# Side-chain choices in a minibinder against a DMP19 family protein

The target is a DMP19 family protein from Fusobacterium, possibly a single domain of it. Its binding site is mostly helical, with aromatic and other nonpolar side chains set among many acidic ones.

Target sequence: MEVTEDLWWKTFEKYGEKFAEAKPNYDNLDEKTQEIGVLFQYELDIYNGGFLQAFCNWGYNSYLLEIKALEKIGANNSKRILEECYSVIVKLENDDRLKELWDIPKYLTVEDEEKLNSLDEEYWEDEDNIMEKMYNFYIK

Starting minibinder, 66 residues: MTKEEKVEISKKIRKLLKKAKEEKSIEVYEEVEKEVLELIEKIAPEDRKAAYYWLEKVGEEVKKAQ

Structure prediction before any mutation:
């Protein structure tokens, strides 16, 4: 069965809403809702503002959940890409200049930004077909 | 708006901002800013924060390079 973007959205949007309502305490959700919710929200943010938008909106704990969920559904190429994205920003994680997560982009070098942009473009190619993998794992 | 349309807009904005950063010219930045603002109008209002942020950051960088 072919998974369309419309089917994907209607199937999973409530999990994304519950994930957003739980922010920043995602542990309050059951495991399935955490996994589907973070996968849903990361897809929305990455296709809009890249990894930086997702990370800055949802935080470090969301990144850990996303990596685990991607592995669980078999999206290992996407997992690798996001791990590479994180490796670019990890040096700033405890930087005292950060008053909020959205300060992170202020302290990236041009080289850092070019790397993240390239990784975002690779993610957008969607080699894993994340919508299909999510549907097959959680619905089928 | 489809994922493909979002990606196309994102790529256009990133290409324009890269040009402004590389040229380091206020005149080039002002031309880029006009084009980026037009592309931002195609984005849903709730999703525009990232694009406005990057436009402002590039402007600050170009001005600092003077």
């Amino acid at each position: 069965m072919e998974v369309t973007e419309d089917l994907w959205w209607k199937t999973f949007e409530k999990y994304g809403e519950k994930f957003a309502e739980a922010k920043p305490n995602y542990d309050n959700l059951d495991e399935k809702t955490q996994e589907i919710g973070v996968l849903f929200q990361y897809e929305l943010d990455i296709y809009n503002g890249g990894f930086l938008q997702a990370f800055c909106n949802w935080g470090y704990n969301s990144y850990l959940l996303e990596i685990k969920a991607l592995e669980k559904i078999g999206a290992n190429n996407s997992k690798r890409i996001l791990e590479e994205c994180y490796s670019v920003i990890v040096k700033l994680e405890n930087d005292d200049r950060l008053k909020e997560l959205w300060d992170i982009p202020k302290y990236l070098t041009v080289e850092d930004e070019e790397k993240l942009n390239s990784l975002d473009e690779e993610y957008w190619e969607d080699e894993d077909n994340i919508m299909e993998k999510m549907y097959n794992f959680y619905i089928k | 708006m489809t994922k493909e349309e979002k990606v196309e807009i994102s790529k256009k904005i990133r290409k324009l901002l890269k040009k402004a950063k590389e040229e380091k010219s206020i005149e080039v930045y002002e031309e880029v800013e006009k084009e980026v603002l037009e592309l931002i109008e195609k984005i849903a209002p709730e999703d525009r924060k990232a694009a406005y942020y990057w436009l402002e950051k590039v402007g600050e960088e170009v001005k600092k390079a003077q």

Every structure and binding outcome here is computed, and none is measured.

The binder meets the target mainly through two helices. Helix 1 runs past target Tyr47 and Trp124 toward target Asp120 and Glu113, while helix 3 lies against target Trp102, Pro105 and Lys106. Each variant is built on the best design so far, and its mutations are carried forward only if it improves on that design. Residues belong to the binder unless marked as the target's.

## Helix 1 and the near end of helix 3

The first variant is Lys6Glu + Ser10Ala + Lys18Leu + Lys49Ala, and the verdict is a large predicted loss. In the starting design, Ser10 hydrogen-bonds to the backbone of target Asn48 and rests on target Trp124, while the three lysines only graze the site. The variant cannot be placed reliably. Removing so much positive charge may be costly against an acidic surface, but no single mutation can be blamed.

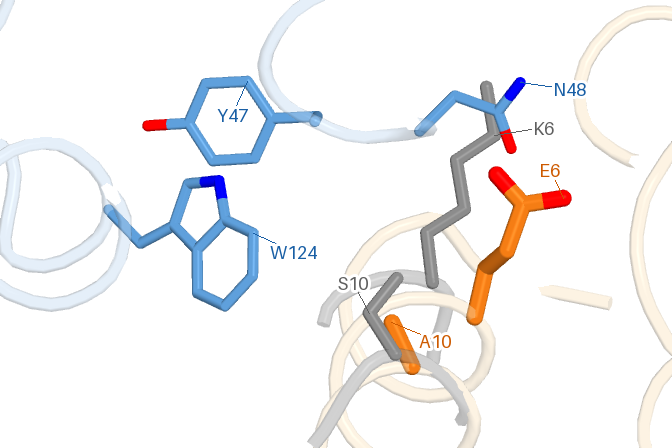
Ser10Ala and Lys6Glu are laid onto the earlier pose, with old side chains in gray, new ones in orange and target Tyr47, Asn48 and Trp124 in blue. These views use one predicted model apiece and draw its polar contacts as dashes; a bond that most other predictions lack is treated as absent in the text.

When Thr2Asn + Lys6Ile + Lys49Trp + Ala50His is set against the starting design, the predicted advantage goes to the start. Of the four original residues, only Ala50 makes a substantial contact, with target Trp102. No dependable binding arrangement emerges for the variant, so the cause stays open.

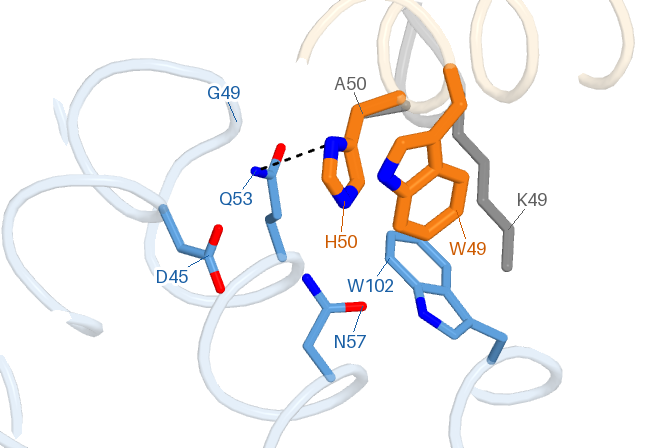
Ala50His and Lys49Trp are shown near target Gly49, Gln53 and Trp102.

Lys3Phe yields a binder predicted to grip the target about as firmly as the start. Lys3 lies against target Glu5 and Tyr47 and forms a salt bridge with target Glu43. Phenylalanine gives up the bridge but reaches target Trp8 and Leu44, and its backbone hydrogen-bonds to target Glu5. The exchange appears even, and Lys3 stays.

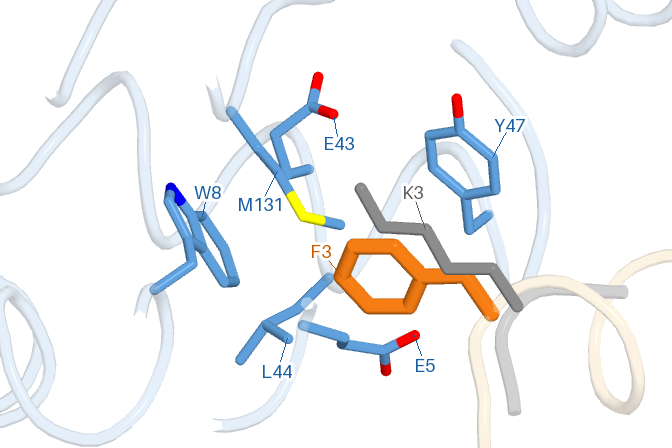
Lys3Phe is shown among target Glu5, Trp8, Glu43, Leu44 and Tyr47.

For Tyr53Arg, the verdict is a predicted gain. On helix 3, the tyrosine lies against target Pro105 and Lys106 and hydrogen-bonds to the latter's backbone. Arginine instead leans on target Trp102 and pairs with target Glu100, although it sits near the positive charge of target Lys106. The benefit may come from replacing the rigid ring and reaching the tryptophan, and need not depend on charge. Arg53 is carried forward.

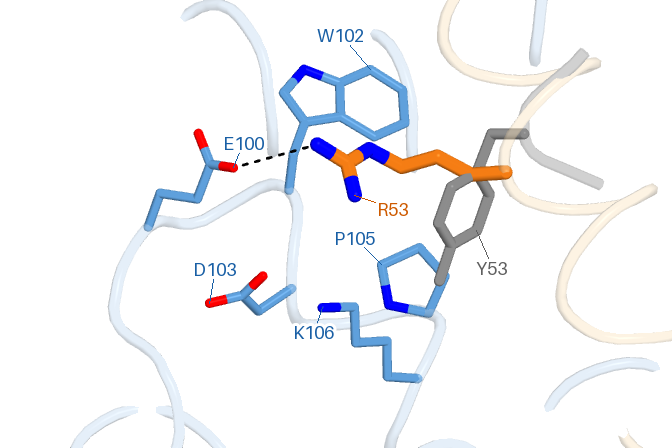
Tyr53Arg is shown beside target Glu100, Trp102, Pro105 and Lys106.

## Helix 1 along target Tyr47 and Trp124

Between Lys6Ile and the best design so far, the latter has a large predicted advantage. Lys6 rests on target Tyr47, and with isoleucine there the binder finds no convincing placement. A β-branched side chain may fit this helical position poorly, but the one original contact does not explain so large an effect.

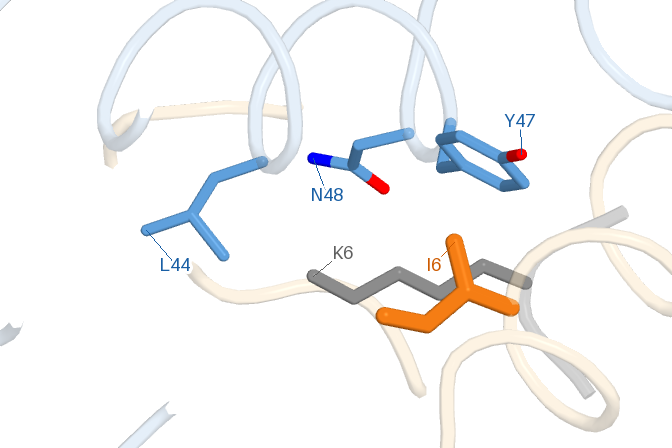
Lys6Ile is shown near target Leu44, Tyr47 and Asn48.

Ser10Gly + Lys11Asn + Arg14Ser + Asp47Tyr yields a binder expected to hold the target far less firmly. Ser10, Lys11 and Arg14 all touch target Trp124, and Arg14 also hydrogen-bonds to target Asn117 and pairs with target Asp120. The backbone of Asp47, in a loop, bonds to target Asn48. The variant's pose is uncertain. Shorter side chains probably dismantle much of this network, and glycine may also loosen the helix.

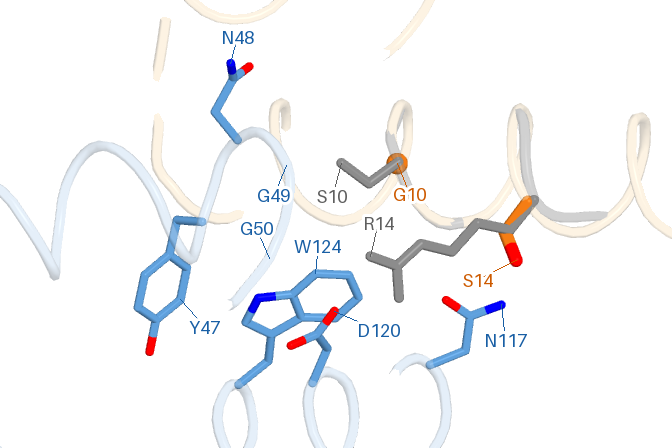
Arg14Ser and Ser10Gly are laid onto the earlier pose beside target Asn48, Asn117, Asp120 and Trp124.

## Helix 3 along target Trp102 and Pro105

For Lys6Asn + Lys49Val + Arg53Val + Lys57Trp, the computed verdict is neutral. Asn6 only brushes target Tyr47, and Val49 loses touch with target Trp102, which Val53 still reaches. Trp57 lies on target Pro105 and Lys106, replacing the lysine's hydrogen bonds to the target backbone. Salt bridges from positions 53 and 57 to target Glu100 and Glu113 also go. New packing may offset these losses, but the mutations are not kept.

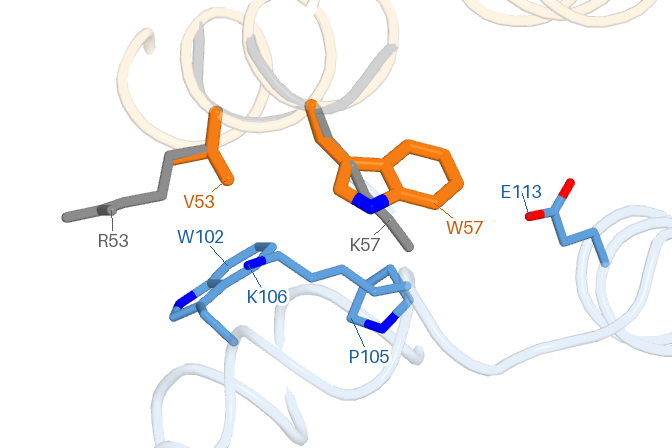
Lys57Trp and Arg53Val are shown near target Trp102, Pro105, Lys106 and Glu113, with the old binder laid onto the new pose.

Ala50Leu, set against the best design so far, gives the variant a large predicted advantage. Alanine touches only target Trp102, whereas leucine also reaches target Leu52 and Gln53. Elsewhere, Arg14 gains a hydrogen bond to the backbone of target Gly49, Ser10 and Asp47 lose theirs to target Asn48, and Arg53 stops leaning on target Trp102. The larger nonpolar side chain probably fills space that alanine leaves empty, shielding it from water. Leu50 is carried forward.

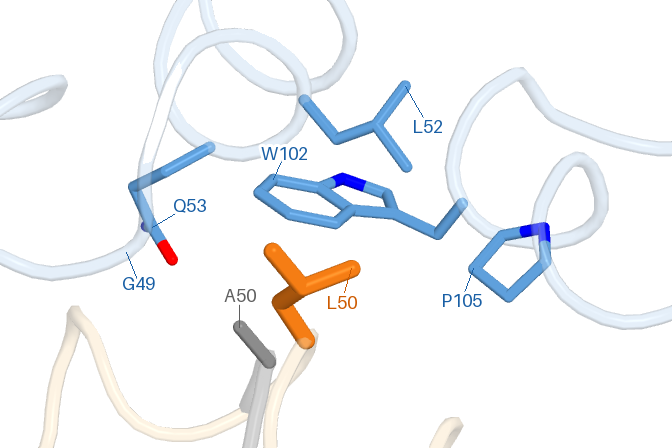
Ala50Leu is shown among target Gly49, Leu52, Gln53, Trp102 and Pro105.

## Both helices across the site

Lys3Phe + Ser10Ala + Lys21Arg + Trp54Leu yields a binder predicted to grip more firmly. Phe3 trades the salt bridge for added contact with target Trp8, Leu44 and Met131, and Ala10 remains on target Trp124. Arg21 keeps the pairing with target Glu113 and adds contact with target Val110. Leu54 largely gives up the tryptophan's contacts with target Leu52, Pro105 and Glu113, while Asp47 gains a hydrogen bond to target Gln53. The credit cannot be divided, and all four mutations are carried forward.

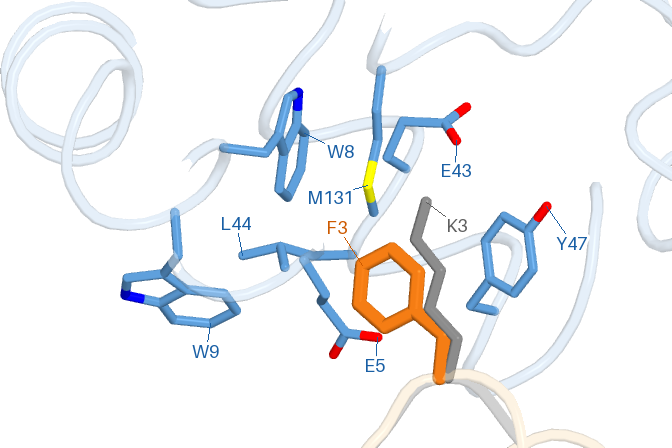
Lys3Phe is shown with target Trp8, Glu43, Leu44, Tyr47 and Met131.

The verdict on Lys6Ile + Arg21Glu + Lys49Trp + Leu50His is a large predicted loss. No reliable complex is obtained, though the earlier contacts suggest several causes. Glu21 would face the like charge of target Glu113, and His50 would bring a polar ring to the patch that leucine covers. Lys6Ile has also proved unfavorable on its own.

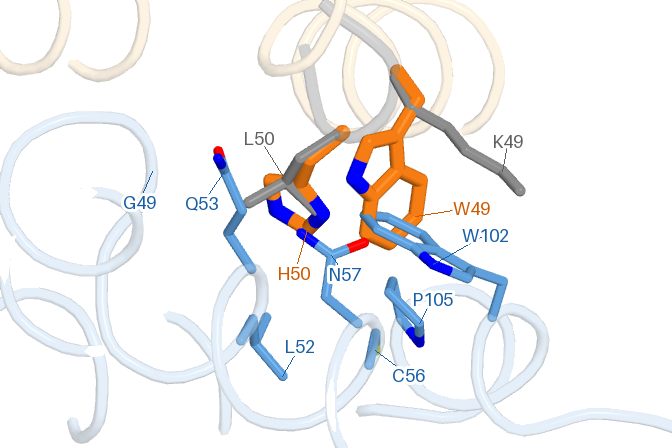
Leu50His and Lys49Trp are laid onto the earlier pose near target Leu52, Trp102 and Pro105.

Against Ile43Met + Lys49Leu + Lys57Tyr + Glu61Gln, the best design so far holds the predicted advantage. Contacts at positions 43, 49 and 61 hardly change. Tyr57 rests on target Pro105 and Lys106 but lacks the lysine's salt bridge to target Glu113 and its hydrogen bonds to the backbone of target Pro105 and Leu108. Tryptophan gave up the same bonds in a neutral variant, so they are unlikely to be the whole explanation. Leu50 also loses contact with target Leu52, and Asp47 its bond to target Gln53.

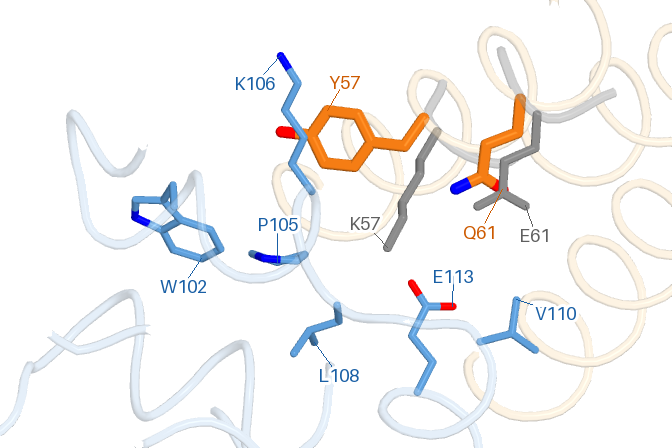
Lys57Tyr and Glu61Gln are shown near target Pro105, Lys106, Leu108 and Glu113.

Phe3Leu + Lys49Phe + Leu50His + Leu54Phe yields a binder with a far weaker modelled grip. Leu3 no longer reaches target Trp8, Glu43 or Leu44. His50 retains target Gly49 and Trp102 but loses target Leu52 and Pro105. Phe49 stays on target Trp102, and Phe54 settles on target Pro105. Poorer packing at position 50 is a plausible cause, although it is not isolated here.

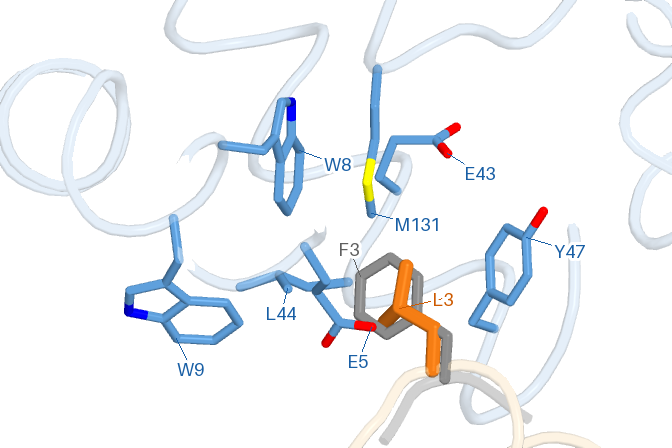
Phe3Leu is shown among target Glu5, Trp8, Leu44, Tyr47 and Met131.

## The helix flanks and the tip of helix 1

For Lys6Ala, the predicted verdict is neutral. Lys6 now only skims target Tyr47 and Asn48, and alanine sits against the latter. The long, charged side chain therefore seems dispensable, which suggests that the earlier isoleucine result reflects isoleucine itself. Lys6 stays.

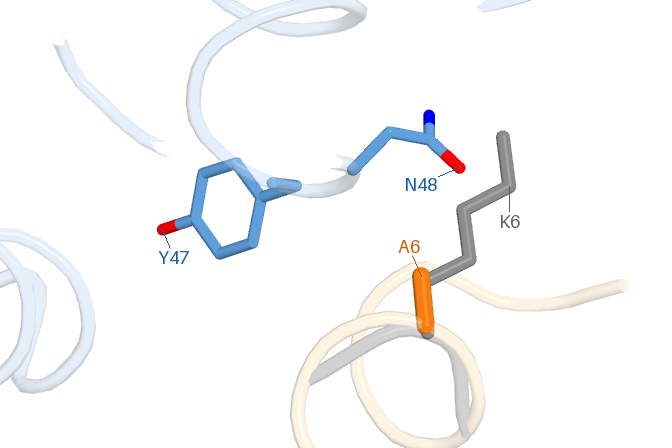
Lys6Ala is shown beside target Tyr47 and Asn48.

Arg53Glu ties with the best design so far in predicted binding. Arginine at this stage hydrogen-bonds to the backbone of target Trp102, and glutamate lies against the same residue. Since reversing the charge makes little difference, a positive charge appears unnecessary here. Arg53 is retained.

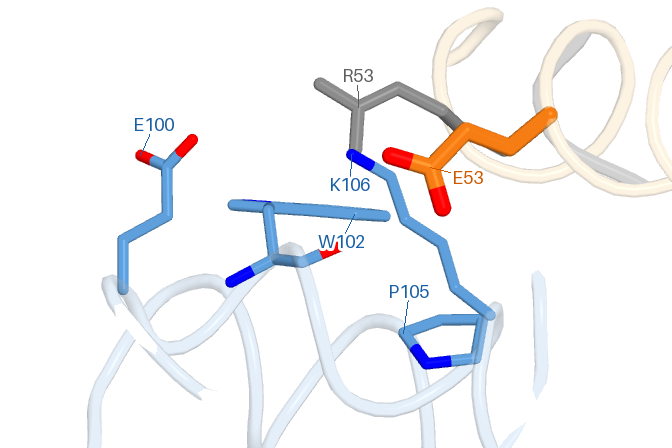
Arg53Glu is shown near target Glu100, Trp102 and Lys106.

Phe3Arg yields a binder expected to hold on about as firmly. Arginine loses the ring's contacts with target Trp8 and Leu44, keeps target Glu5, Tyr47 and Met131, and forms a salt bridge with target Glu43. Arg53 also regains its pairing with target Glu100. Charge pairing seems to make up for lost packing, and Phe3 stays.

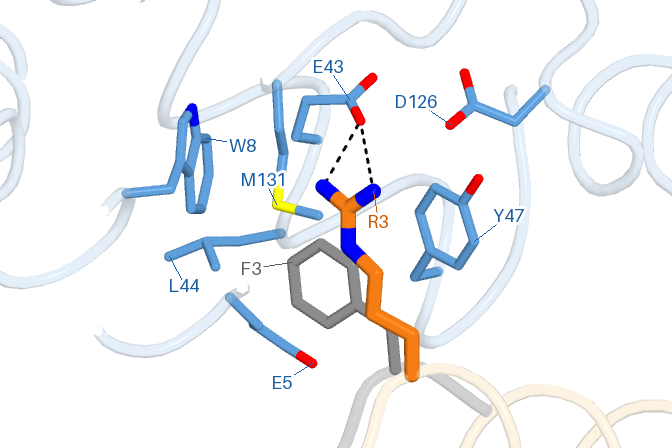
Phe3Arg is shown among target Glu5, Trp8, Glu43, Tyr47 and Met131.

The verdict on Phe3Leu + Lys6Arg + Asp47Glu + Arg53Asn is a predicted loss. Leu3 covers less of the target than phenylalanine and offers no salt bridge in return. Glu47 loses the hydrogen bond to target Gln53, Asn53 scarcely reaches target Trp102, and Leu50 slips off that tryptophan. Arg6 gains contact with target Tyr47 and a bond to the backbone of target Leu44, apparently too little to compensate.

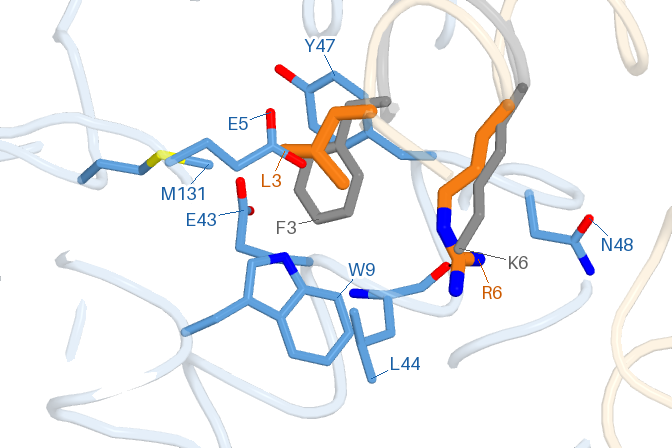
Phe3Leu and Lys6Arg are shown near target Glu5, Leu44, Tyr47 and Met131.

## The far end of helix 3

Gly59Ala and the best design so far finish level in computed binding. Neither residue makes a lasting contact with the target. Alanine generally favors a helix more than glycine does, but no benefit shows here, and Gly59 stays.

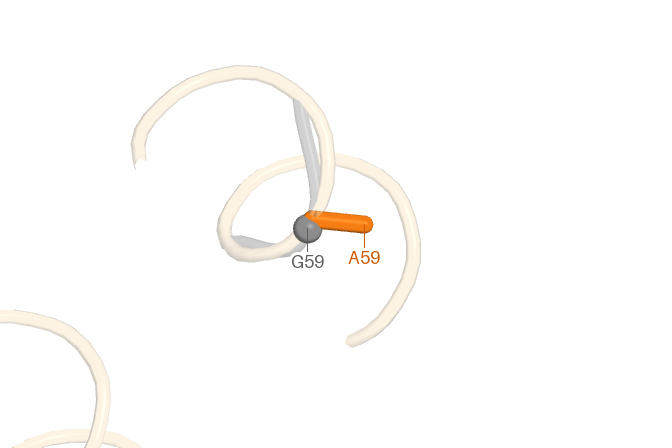
Gly59Ala is shown with no target residue close enough to be drawn.

## The contact face from helix 1 to helix 3

Phe3Lys yields a binder with about the same predicted grip. Restoring lysine recovers the salt bridge to target Glu43 and gives up target Trp8, Leu44 and Met131. This mirrors the neutral Lys3Phe result and suggests that phenylalanine alone does not account for the gain in the variant that brought it in. Phe3 is retained.

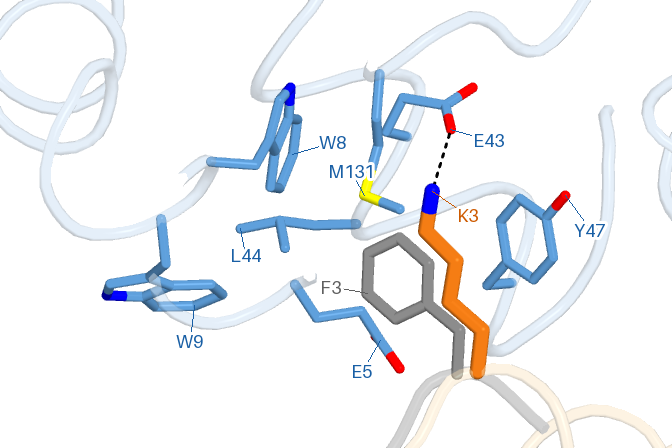
Phe3Lys is shown among target Glu5, Trp8, Glu43, Leu44 and Tyr47.

For Phe3Val + Val7Ile + Arg14Gln + Leu50Ser, the verdict is a large predicted loss. The variant has no trustworthy pose. Valine is much shorter than Phe3, and isoleucine adds bulk where Val7 meets target Tyr47 and Trp124. Glutamine cannot form the salt bridge to target Asp120, and serine offers little to target Leu52 and Trp102. Any of these changes may contribute.

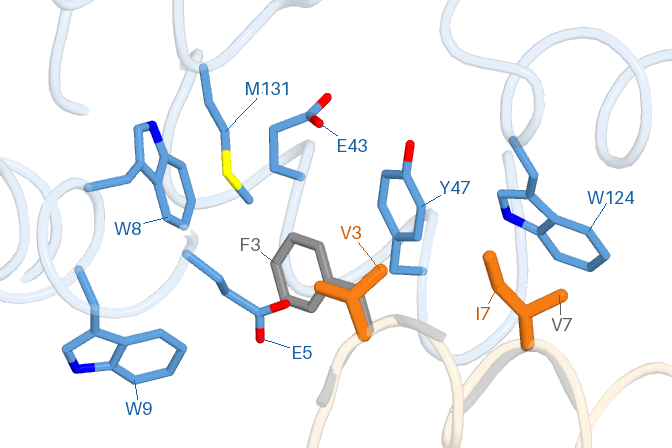
Phe3Val and Val7Ile are laid onto the earlier pose near target Trp8, Tyr47, Trp124 and Met131.

## The whole interface

The best design overall carries Lys3Phe + Ser10Ala + Lys21Arg + Ala50Leu + Tyr53Arg + Trp54Leu. It is predicted to bind far better than the start, and its interface is modelled with confidence.

Final sequence: MTFEEKVEIAKKIRKLLKKAREEKSIEVYEEVEKEVLELIEKIAPEDRKLAYRLLEKVGEEVKKAQ

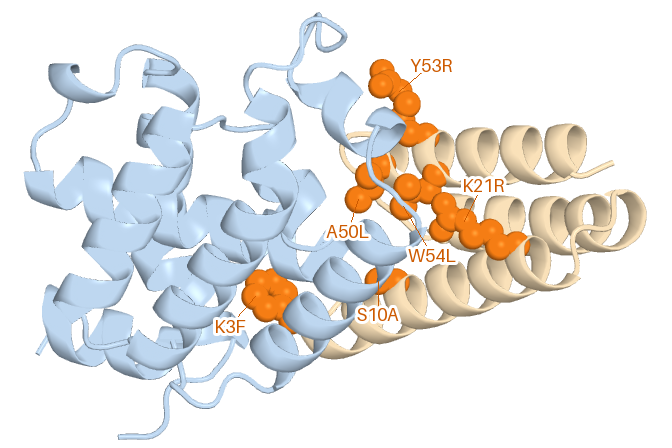
The final complex shows the target in pale blue and the binder in pale orange, with side chains that differ from the start as orange spheres.

The predictions most clearly favor leucine at binder position 50, against target Gly49, Leu52, Trp102 and Pro105. On helix 1, the favored design places Val7, Ala10, Lys11 and Arg14 around target Trp124. Positive side chains at positions 14, 18, 21 and 57 pair with the target's acidic Asp120, Glu114 and Glu113, and Asp47 bonds to target Asn48 and Gln53. These supporting contacts seem worth preserving, although none is tested alone.

Other positions allow a choice. Position 3 does about equally well with phenylalanine for packing or with lysine or arginine for pairing with target Glu43. Position 53 favors arginine over tyrosine but also accepts glutamate, and position 6 accepts lysine or alanine.

The predictions argue against isoleucine at position 6. Less directly, since the evidence comes from combined mutations, they also disfavor histidine or serine at position 50, leucine or valine at position 3, replacing Arg14 or Asp47, and putting an acidic side chain opposite target Glu113.